Interviewer: The target is a HIT domain-containing protein from Microbacteriaceae: MDDCPFCRIVAGLDPAAVVVEREEHAVAFAPLPDSVLAPGHTLVAPVEHTTDLMSASPTSLAATTALAQRVGRAMRGALGATGVVLLQASGADAGQSVPHLHFHVVPCWSDDGTTHWPSTPSAHRHDGDASAALADMFE

The starting design is an 86-residue minibinder: GISAGIVAKKINEKVFELNVKDPNGEFDLRLYAVIYRKRGKIFSSVFNPNPDIKVDSKLEVLSDKRVIVILFIEGKTYAVELDLSQ

Folding the sequences together gives this model.
């Protein structure tokens, strides 16, 4: 068995996992109790093991994103969520701890005490026009 | 396991381990097929832990208790019948 805990979950090999929805190419499941950000917080991951957003196949990315959308809709209906935050981190410096692509779908309510956006800009500085450098990568 | 080169073993309520051996010895793969029910219909999802070999799959439902998983690997086709009963 591979060392990836999310591979075990999507393959149906983790009996402790709480699966919210299973599809051919993606699975929605509950995070570990210590990692829950809000009631109904749900992870959505592709069945294919792919490390992050940049490495995902088109099929895996489409299936995972579509399931995340359906989970968010279900939060509005079942939990009365008035907002939904979608979070994804690629790489350890962004806070990714499991190197298997996953989206956090996090329900929100008025006055729920959470914040969803960094309040402080990055301290990193780029020499030159960063947006122009990015645009050059697309021709 | 019906087809030559593929053997199936049920490992829990929903999951079958599929072991696929190429007759020419080019690969020996272990895959996991999850068989699940949604709104009275039977579906499958095949997990391939082998990063260097692409596996595509298809499910044929024979009855409420019998399905065939068809795998497409390196230009070859493998099929195995799974018994969904006890």
């Amino acid at each position: 068995m591979d060392d990836c805990p999310f591979c075990r979950i999507v393959a149906g090999l983790d009996p402790a996992a709480v699966v919210v929805e299973r599809e051919e190419h993606a699975v929605a499941f509950a995070p570990l109790p210590d990692s829950v950000l809000a009631p109904g917080h749900t992870l959505v991951a592709p069945v294919e093991h792919t490390t992050d957003l940049m490495s995902a196949s088109p099929t895996s990315l489409a299936a995972t994103t579509a399931l995340a959308q359906r989970v968010g809709r279900a939060m509005r209906g079942a939990l009365g969520a008035t907002g939904v935050v979608l979070l994804q981190a690629s790489g350890a410096d962004a806070g990714q701890s499991v190197p298997h692509l996953h989206f956090h779908v996090v329900p929100c309510w008025s006055d729920d005490g959470t914040t969803h956006w960094p309040s402080t800009p990055s301290a990193h500085r780029h020499d030159g026009d960063a947006s122009a450098a990015l645009a050059d990568m697309f021709e | 396991g019906i087809s030559a080169g593929i053997v199936a073993k049920k490992i829990n309520e929903k999951v079958f381990e599929l072991n696929v051996k190429d007759p020419n010895g080019e690969f020996d793969l272990r895959l996991y097929a999850v068989i699940y029910r949604k709104r009275g219909k039977i579906f499958s999802s095949v997990f391939n832990p082998n990063p260097d070999i692409k596996v595509d799959s298809k499910l044929e439902v024979l009855s409420d208790k019998r399905v065939i998983v068809i795998l497409f690997i390196e230009g070859k086709t493998y099929a195995v019948e799974l018994d969904l009963s006890q």

Where do they meet?

Designer: The target offers a helix bearing Cys7, Val10 and Ala11, a loop with Gly12 and Leu13, a charged stretch from Glu21 to Glu24, and nearby Val47. The binder covers these mainly with its second, third and fourth strands. Every structure and binding outcome here is a computer prediction, not a measurement.

Interviewer: Take V34Y, Y36K and S44R. What do those binder positions touch, and what happens?

Designer: On the third strand, Val34 rests against target Ala11 and Arg22, while Tyr36 lies along target Arg22 and Glu23 and hydrogen-bonds to the Glu24 backbone. Ser44, on the fourth, grazes that glutamate. Predicted affinity is lower, with no reliable binding pose. Added bulk at 34 or the lost ring at 36 could be responsible. The parent sequence, meaning the best so far, stays unchanged.

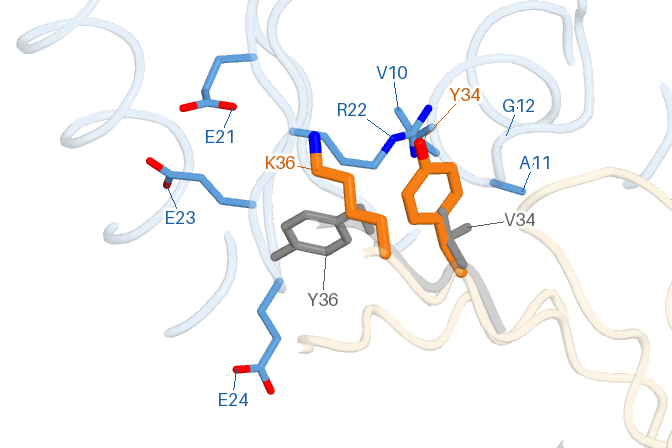
V34Y and Y36K near target Ala11, Arg22 and Glu24, with old side chains gray, new ones orange and target residues blue. Here and below, any dashes link polar atoms that lie close in one sampled model; some don't hold up in repeat predictions, and the text doesn't count them.

Interviewer: What about N12H with V34L?

Designer: Binder Asn12, in a loop, hydrogen-bonds to the target's Gly12 backbone, and Val34 meets target Ala11 and Arg22. The pair is predicted to diminish binding, and the binder's placement becomes uncertain. Histidine may miss that bond, or leucine may need too much room.

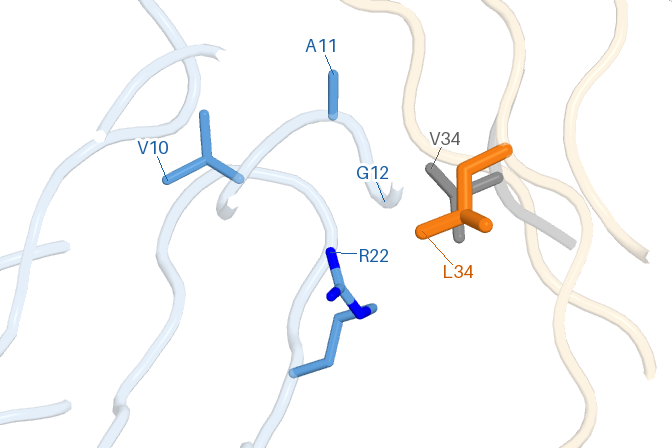
V34L beside target Ala11 and Arg22.

Interviewer: And V15L, Y32Q and P49I?

Designer: Val15, on the second strand, touches target Gly12, and Tyr32, on the third, leans on target Leu13. Loop residue Pro49 has no consistent partner. This design is predicted to destabilize the complex greatly. No dependable pose emerges, but glutamine plausibly covers the hydrophobic Leu13 less well than a ring does.

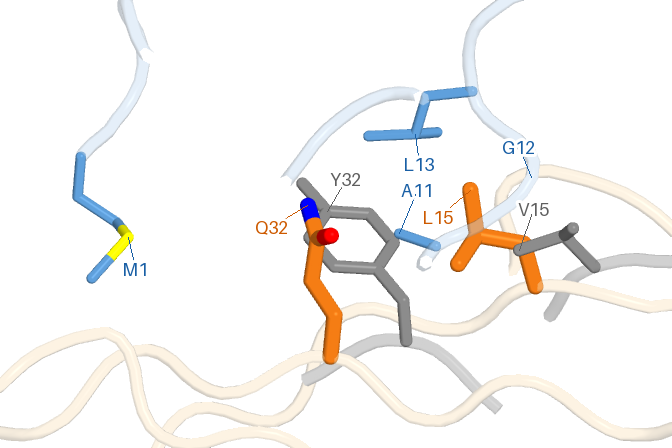
V15L and Y32Q with target Gly12 and Leu13.

Interviewer: How do V34L, S45N and F47D fare?

Designer: Val34 sits against target Ala11 and Arg22. On the fourth strand, Ser45 hydrogen-bonds to the target's Glu24 backbone, and Phe47 covers target Cys7, Val10, Ala11 and Val47. Predicted affinity is far lower, without a settled pose. Putting charged aspartate on that hydrophobic patch is probably costly, though the other mutations may contribute.

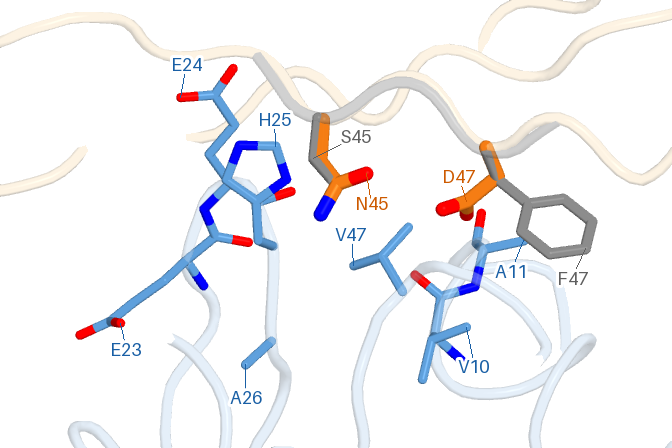
F47D and S45N, overlaid on the parent's pose, near target Val10, Ala11, Glu24 and Val47.

Interviewer: What do Y32H, V34S and Y36F do?

Designer: Tyr32 contacts target Leu13, Val34 contacts Ala11 and Arg22, and Tyr36 spans Arg22 to Glu24. Predicted affinity is about the same, so the parent sequence stays. His32 still meets Leu13, Ser34 hydrogen-bonds to the Ala11 backbone, and Phe36 keeps Arg22 and Glu23 without the bond to Glu24. The hydroxyl at 36 looks dispensable, unless another change compensates.

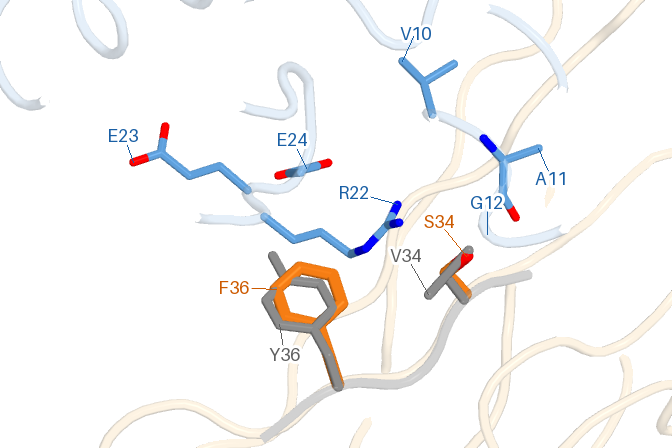
Y36F and V34S beside target Ala11, Arg22 and Glu23.

Interviewer: Suppose the mutations are V46W and F47W.

Designer: Binder Val46 only brushes target Val47, while Phe47 occupies the hydrophobic patch. The two tryptophans are predicted to diminish binding sharply, leaving no trustworthy pose. Both are hydrophobic, so size or shape is the likelier problem.

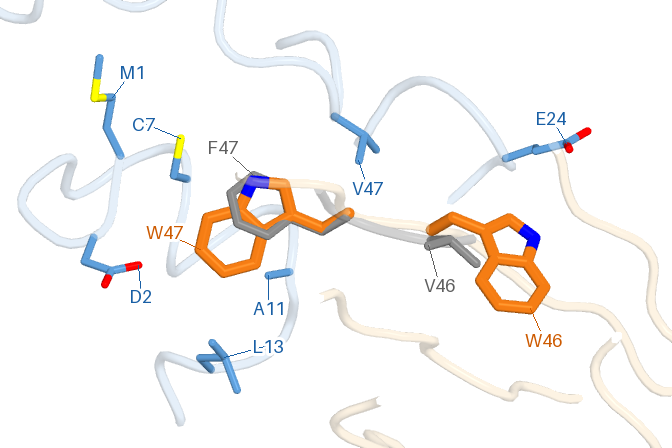
F47W and V46W near target Cys7, Ala11 and Val47.

Interviewer: And K38H with V46M?

Designer: Lys38, on the third strand, forms a salt bridge with target Glu21, and Val46 skims target Val47. Predicted affinity is much lower, and the binder has no clear placement. Histidine is shorter than lysine and mostly neutral, so it probably cannot keep the bridge, although methionine's effect isn't separable.

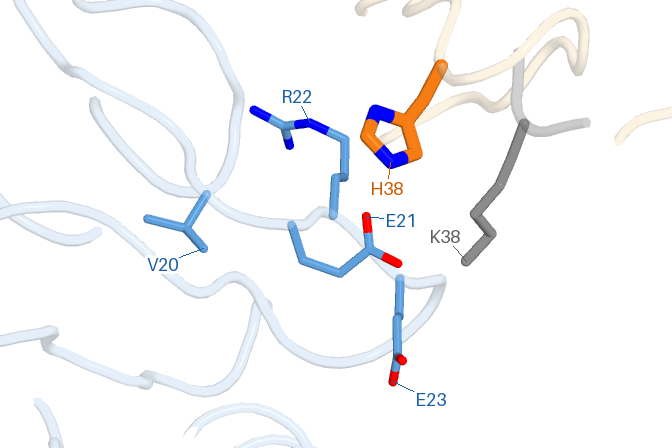
K38H with target Glu21, Arg22 and Glu23.

Interviewer: What about V15T with Y36F?

Designer: Val15 touches target Gly12, and Tyr36 lies along Arg22 and Glu23 while bonding to Glu24. These mutations are predicted to boost binding, and both enter the parent sequence. Thr15 hydrogen-bonds to the Gly12 backbone, and Phe36 keeps the packing but loses the bond. Threonine has nearly valine's shape with a hydroxyl in place of a methyl, which may suit exposed backbone, but either mutation could supply the gain.

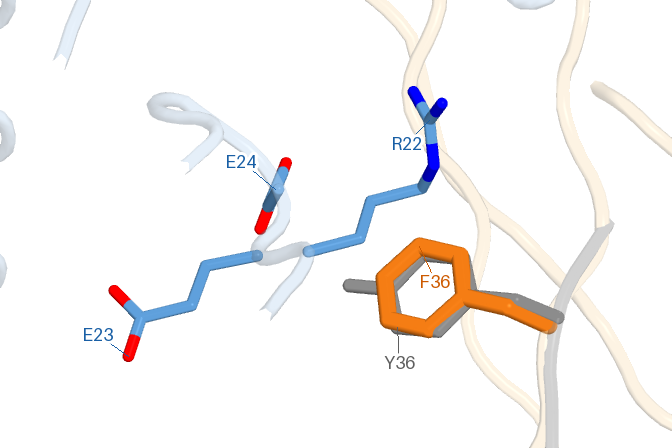
Y36F beside target Arg22, Glu23 and Glu24.

Interviewer: How does that parent respond to Y32E, F36L and F47L?

Designer: These three rings cover target Leu13, the Arg22 and Glu23 pair, and the hydrophobic patch, respectively. Replacing them is predicted to destabilize the complex severely, and no reliable pose remains. Leucine preserves hydrophobicity but not a broad, flat face, and glutamate seems a poor partner for Leu13.

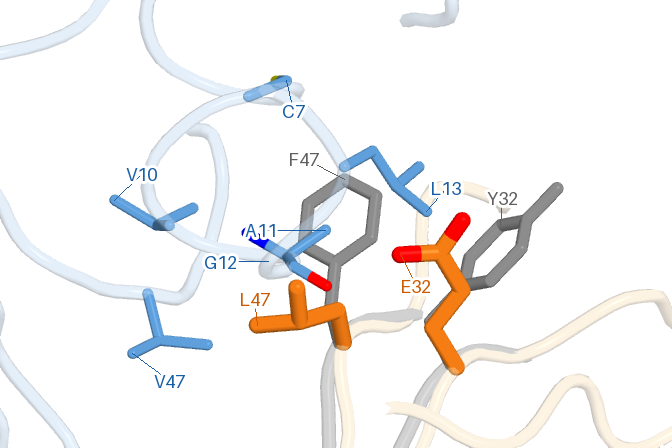
F47L and Y32E, overlaid on the parent's pose, near target Cys7, Val10, Leu13 and Val47.

Interviewer: And to V34R, S44N and S45N?

Designer: Val34 meets target Ala11 and Arg22, Ser44 grazes target Glu24, and Ser45 bonds to its backbone. Here predicted affinity is far lower, with the pose unresolved. Arginine might repel the target's Arg22, and asparagine might be too long to reproduce the bond from Ser45.

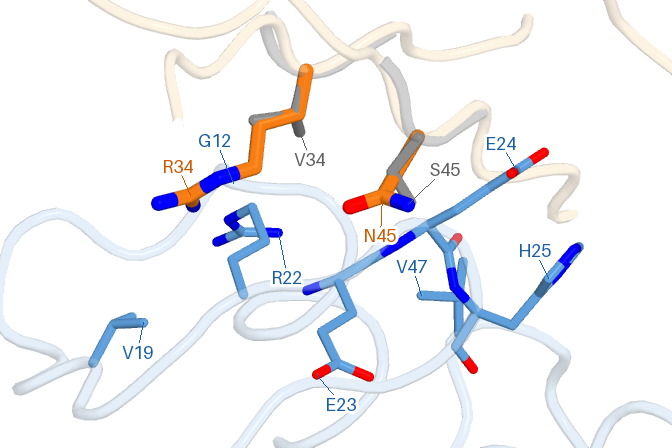
S45N and V34R, overlaid on the parent's pose, near target Arg22 and Glu24.

Interviewer: What happens with A8M, I42L and A79T?

Designer: They lie on the first, fourth and seventh strands, where none of the old residues steadily touches the target. Predicted affinity is higher, and all three join the parent sequence. The new residues make no lasting contact either, while binder Ile11 loses its packing against target Leu13, and binder Val34 against target Ala11. The contacts don't explain the gain.

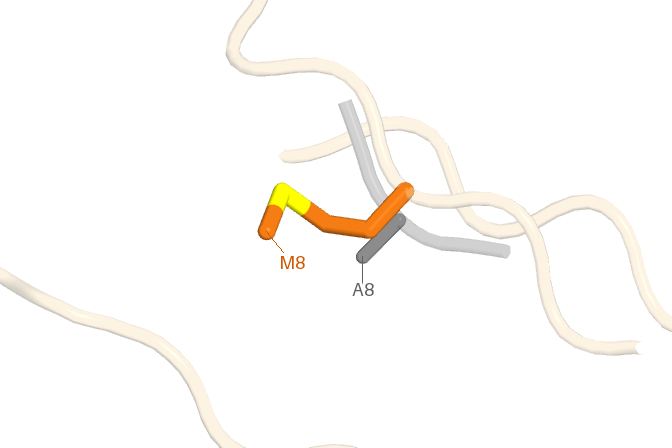
A8M, with no target residue close enough to draw.

Interviewer: And I6L with K21R?

Designer: Binder Ile6 and Lys21, on the first and second strands, have no regular target partners. Predicted affinity is essentially unchanged, so neither mutation is kept. Their replacements also lack partners, although binder Tyr32 picks up target Ala11.

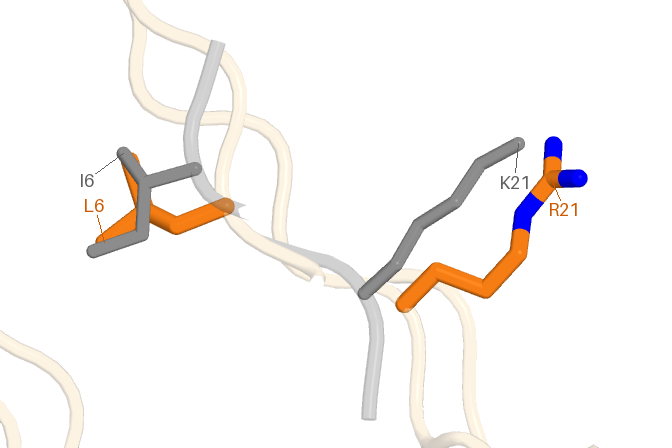
I6L and K21R, with no target residue in drawing range.

Interviewer: What about I6L, I11K and A33V?

Designer: Loop residue Ile11 now just brushes target Leu13, while Ile6 and third-strand Ala33 have no stable contact. The design is predicted to boost binding greatly and becomes the parent sequence. None of the new side chains holds the target, but other binder residues engage: Met8 settles against target Gly12 and Pro15, and Lys10 hydrogen-bonds to the target's Asp14 backbone. Binder Asn12 loses its bond to Gly12, and Lys38 loses a salt bridge to target Glu23. The mutations may act indirectly, changing how the first strand meets the target's loop.

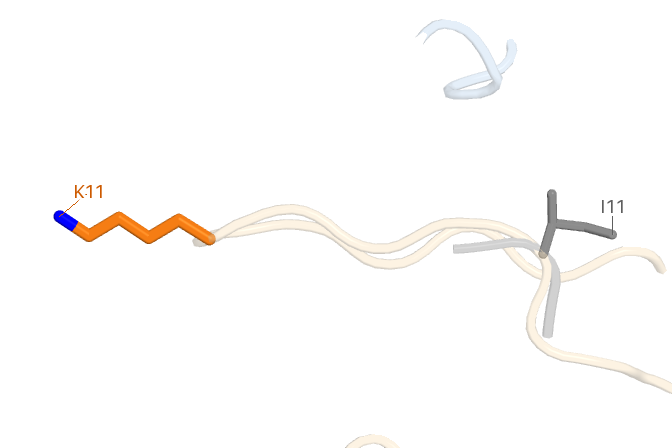
I11K, with the old binder overlaid on the new pose and no target residue close enough to draw.

Interviewer: How do V7I and R30L fare?

Designer: Binder Val7, on the first strand, lightly touches target Leu13, and Arg30, on the third, has no steady partner. Predicted affinity holds about level, and the parent sequence stays. The larger Ile7 does pack against Leu13, so an added contact need not bring a net gain.

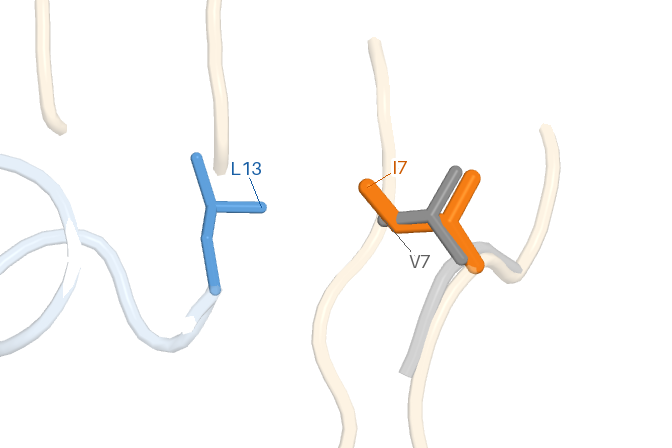
V7I beside target Leu13.

Interviewer: And K11I, T15V and F36Y, which restore starting residues?

Designer: Lys11 has no persistent contact, Thr15 bonds to and rests on target Gly12, and Phe36 covers target Arg22 and Glu23. The reversal is predicted to diminish binding strongly. Ile11 grazes Leu13, Val15 touches Gly12 without bonding, Tyr36 regains Glu24, and Val34 regains Ala11. However, binder Met8 and Lys10 lose their new contacts with the target's loop. That suggests the hold on the loop matters more than the recovered contacts, and depends on at least one of these three positions.

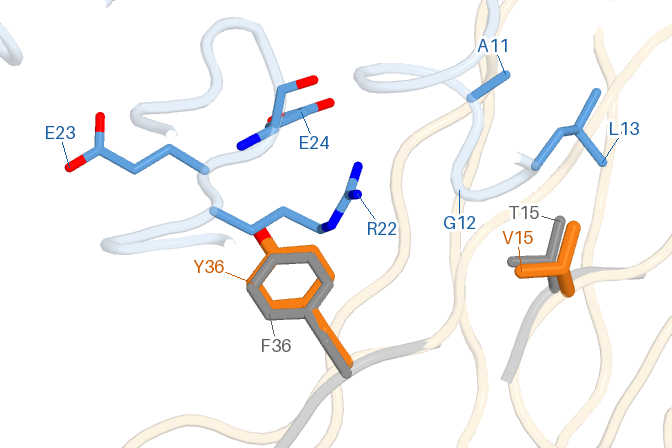
F36Y and T15V with target Gly12, Arg22 and Glu24.

Interviewer: What do V7A, T15N and F36Y do?

Designer: Val7 skims target Leu13, Thr15 bonds to Gly12, and Phe36 lies over Arg22 and Glu23. The combination is predicted to destabilize the complex and is dropped. Ala7 has no steady contact, Asn15 bonds to the target's Ala11 backbone instead, Tyr36 bonds to Glu24, and binder Glu13 gains packing against target Arg22. Where position 15 bonds may matter, but the other mutations could also explain the loss.

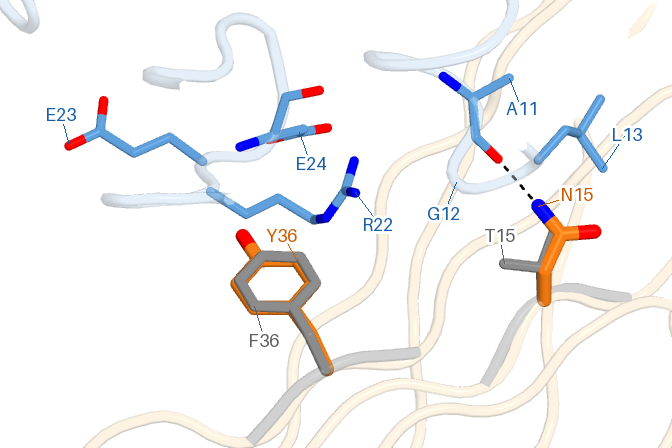
F36Y and T15N near target Ala11, Gly12 and Glu24.

Interviewer: And T15Y with K38H?

Designer: Thr15 sits against target Gly12 and bonds to it. Lys38 lies along target Glu21, forms a salt bridge with it and hydrogen-bonds to the Arg22 backbone. Predicted affinity is far lower, with no credible pose, so the parent sequence stands. Tyrosine may crowd the target's loop, and histidine probably sacrifices the charge pairing.

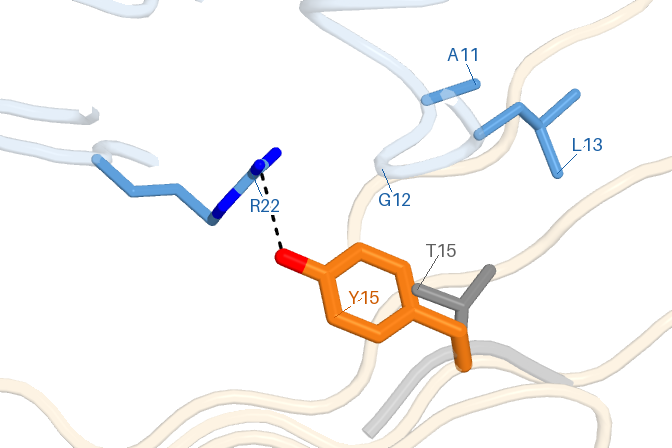
T15Y beside target Ala11, Gly12, Leu13 and Arg22.

Interviewer: Which design comes out best overall?

Designer: The one carrying I6L, A8M, I11K, V15T, A33V, Y36F, I42L and A79T. Its predicted affinity is far higher than the starting design's, and its interface is modelled with confidence. Its sequence is: GISAGLVMKKKNEKTFELNVKDPNGEFDLRLYVVIFRKRGKLFSSVFNPNPDIKVDSKLEVLSDKRVIVILFIEGKTYTVELDLSQ

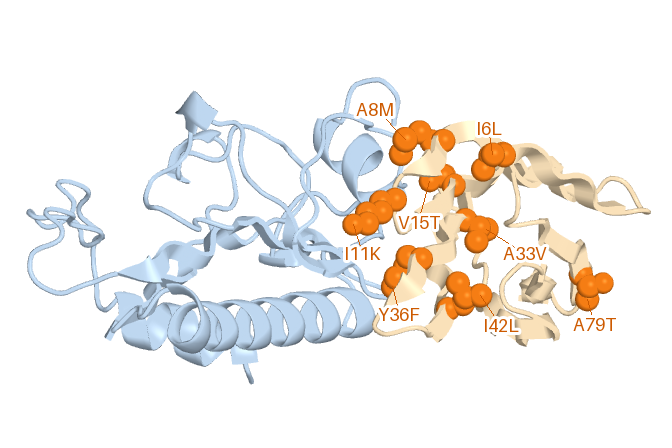
The whole final complex, with the target pale blue, the binder pale orange and side chains that differ from the start as orange spheres.

Interviewer: So what does this target want from a binder?

Designer: The predictions favor rings at three binder positions: Phe47 on target Met1, Cys7, Val10, Ala11 and Val47; Tyr32 on target Met1 and Leu13; and Phe36 along target Arg22 and Glu23. Histidine also appears tolerated at 32, and position 34 seems to suit something small, such as valine or serine.

Around those, they favor small hydroxyl side chains that reach target backbone, Thr15 to Gly12 and Ser45 to Glu24, and complementary charges, with binder Lys38 facing target Glu21 and binder Glu13 facing target Arg22. They also favor a first strand that engages the target's loop, with Met8 against Gly12, Leu13 and Pro15, and Lys10 bonding to the backbone of Asp14 and Ala17. Binder residues outside the interface, such as Lys11, may support that arrangement.

The predictions disfavor designs with larger side chains at 15, 34 or 45, histidine at 38, or aspartate, leucine or tryptophan at 47. Since every design changes several residues together, each of these preferences is an inference.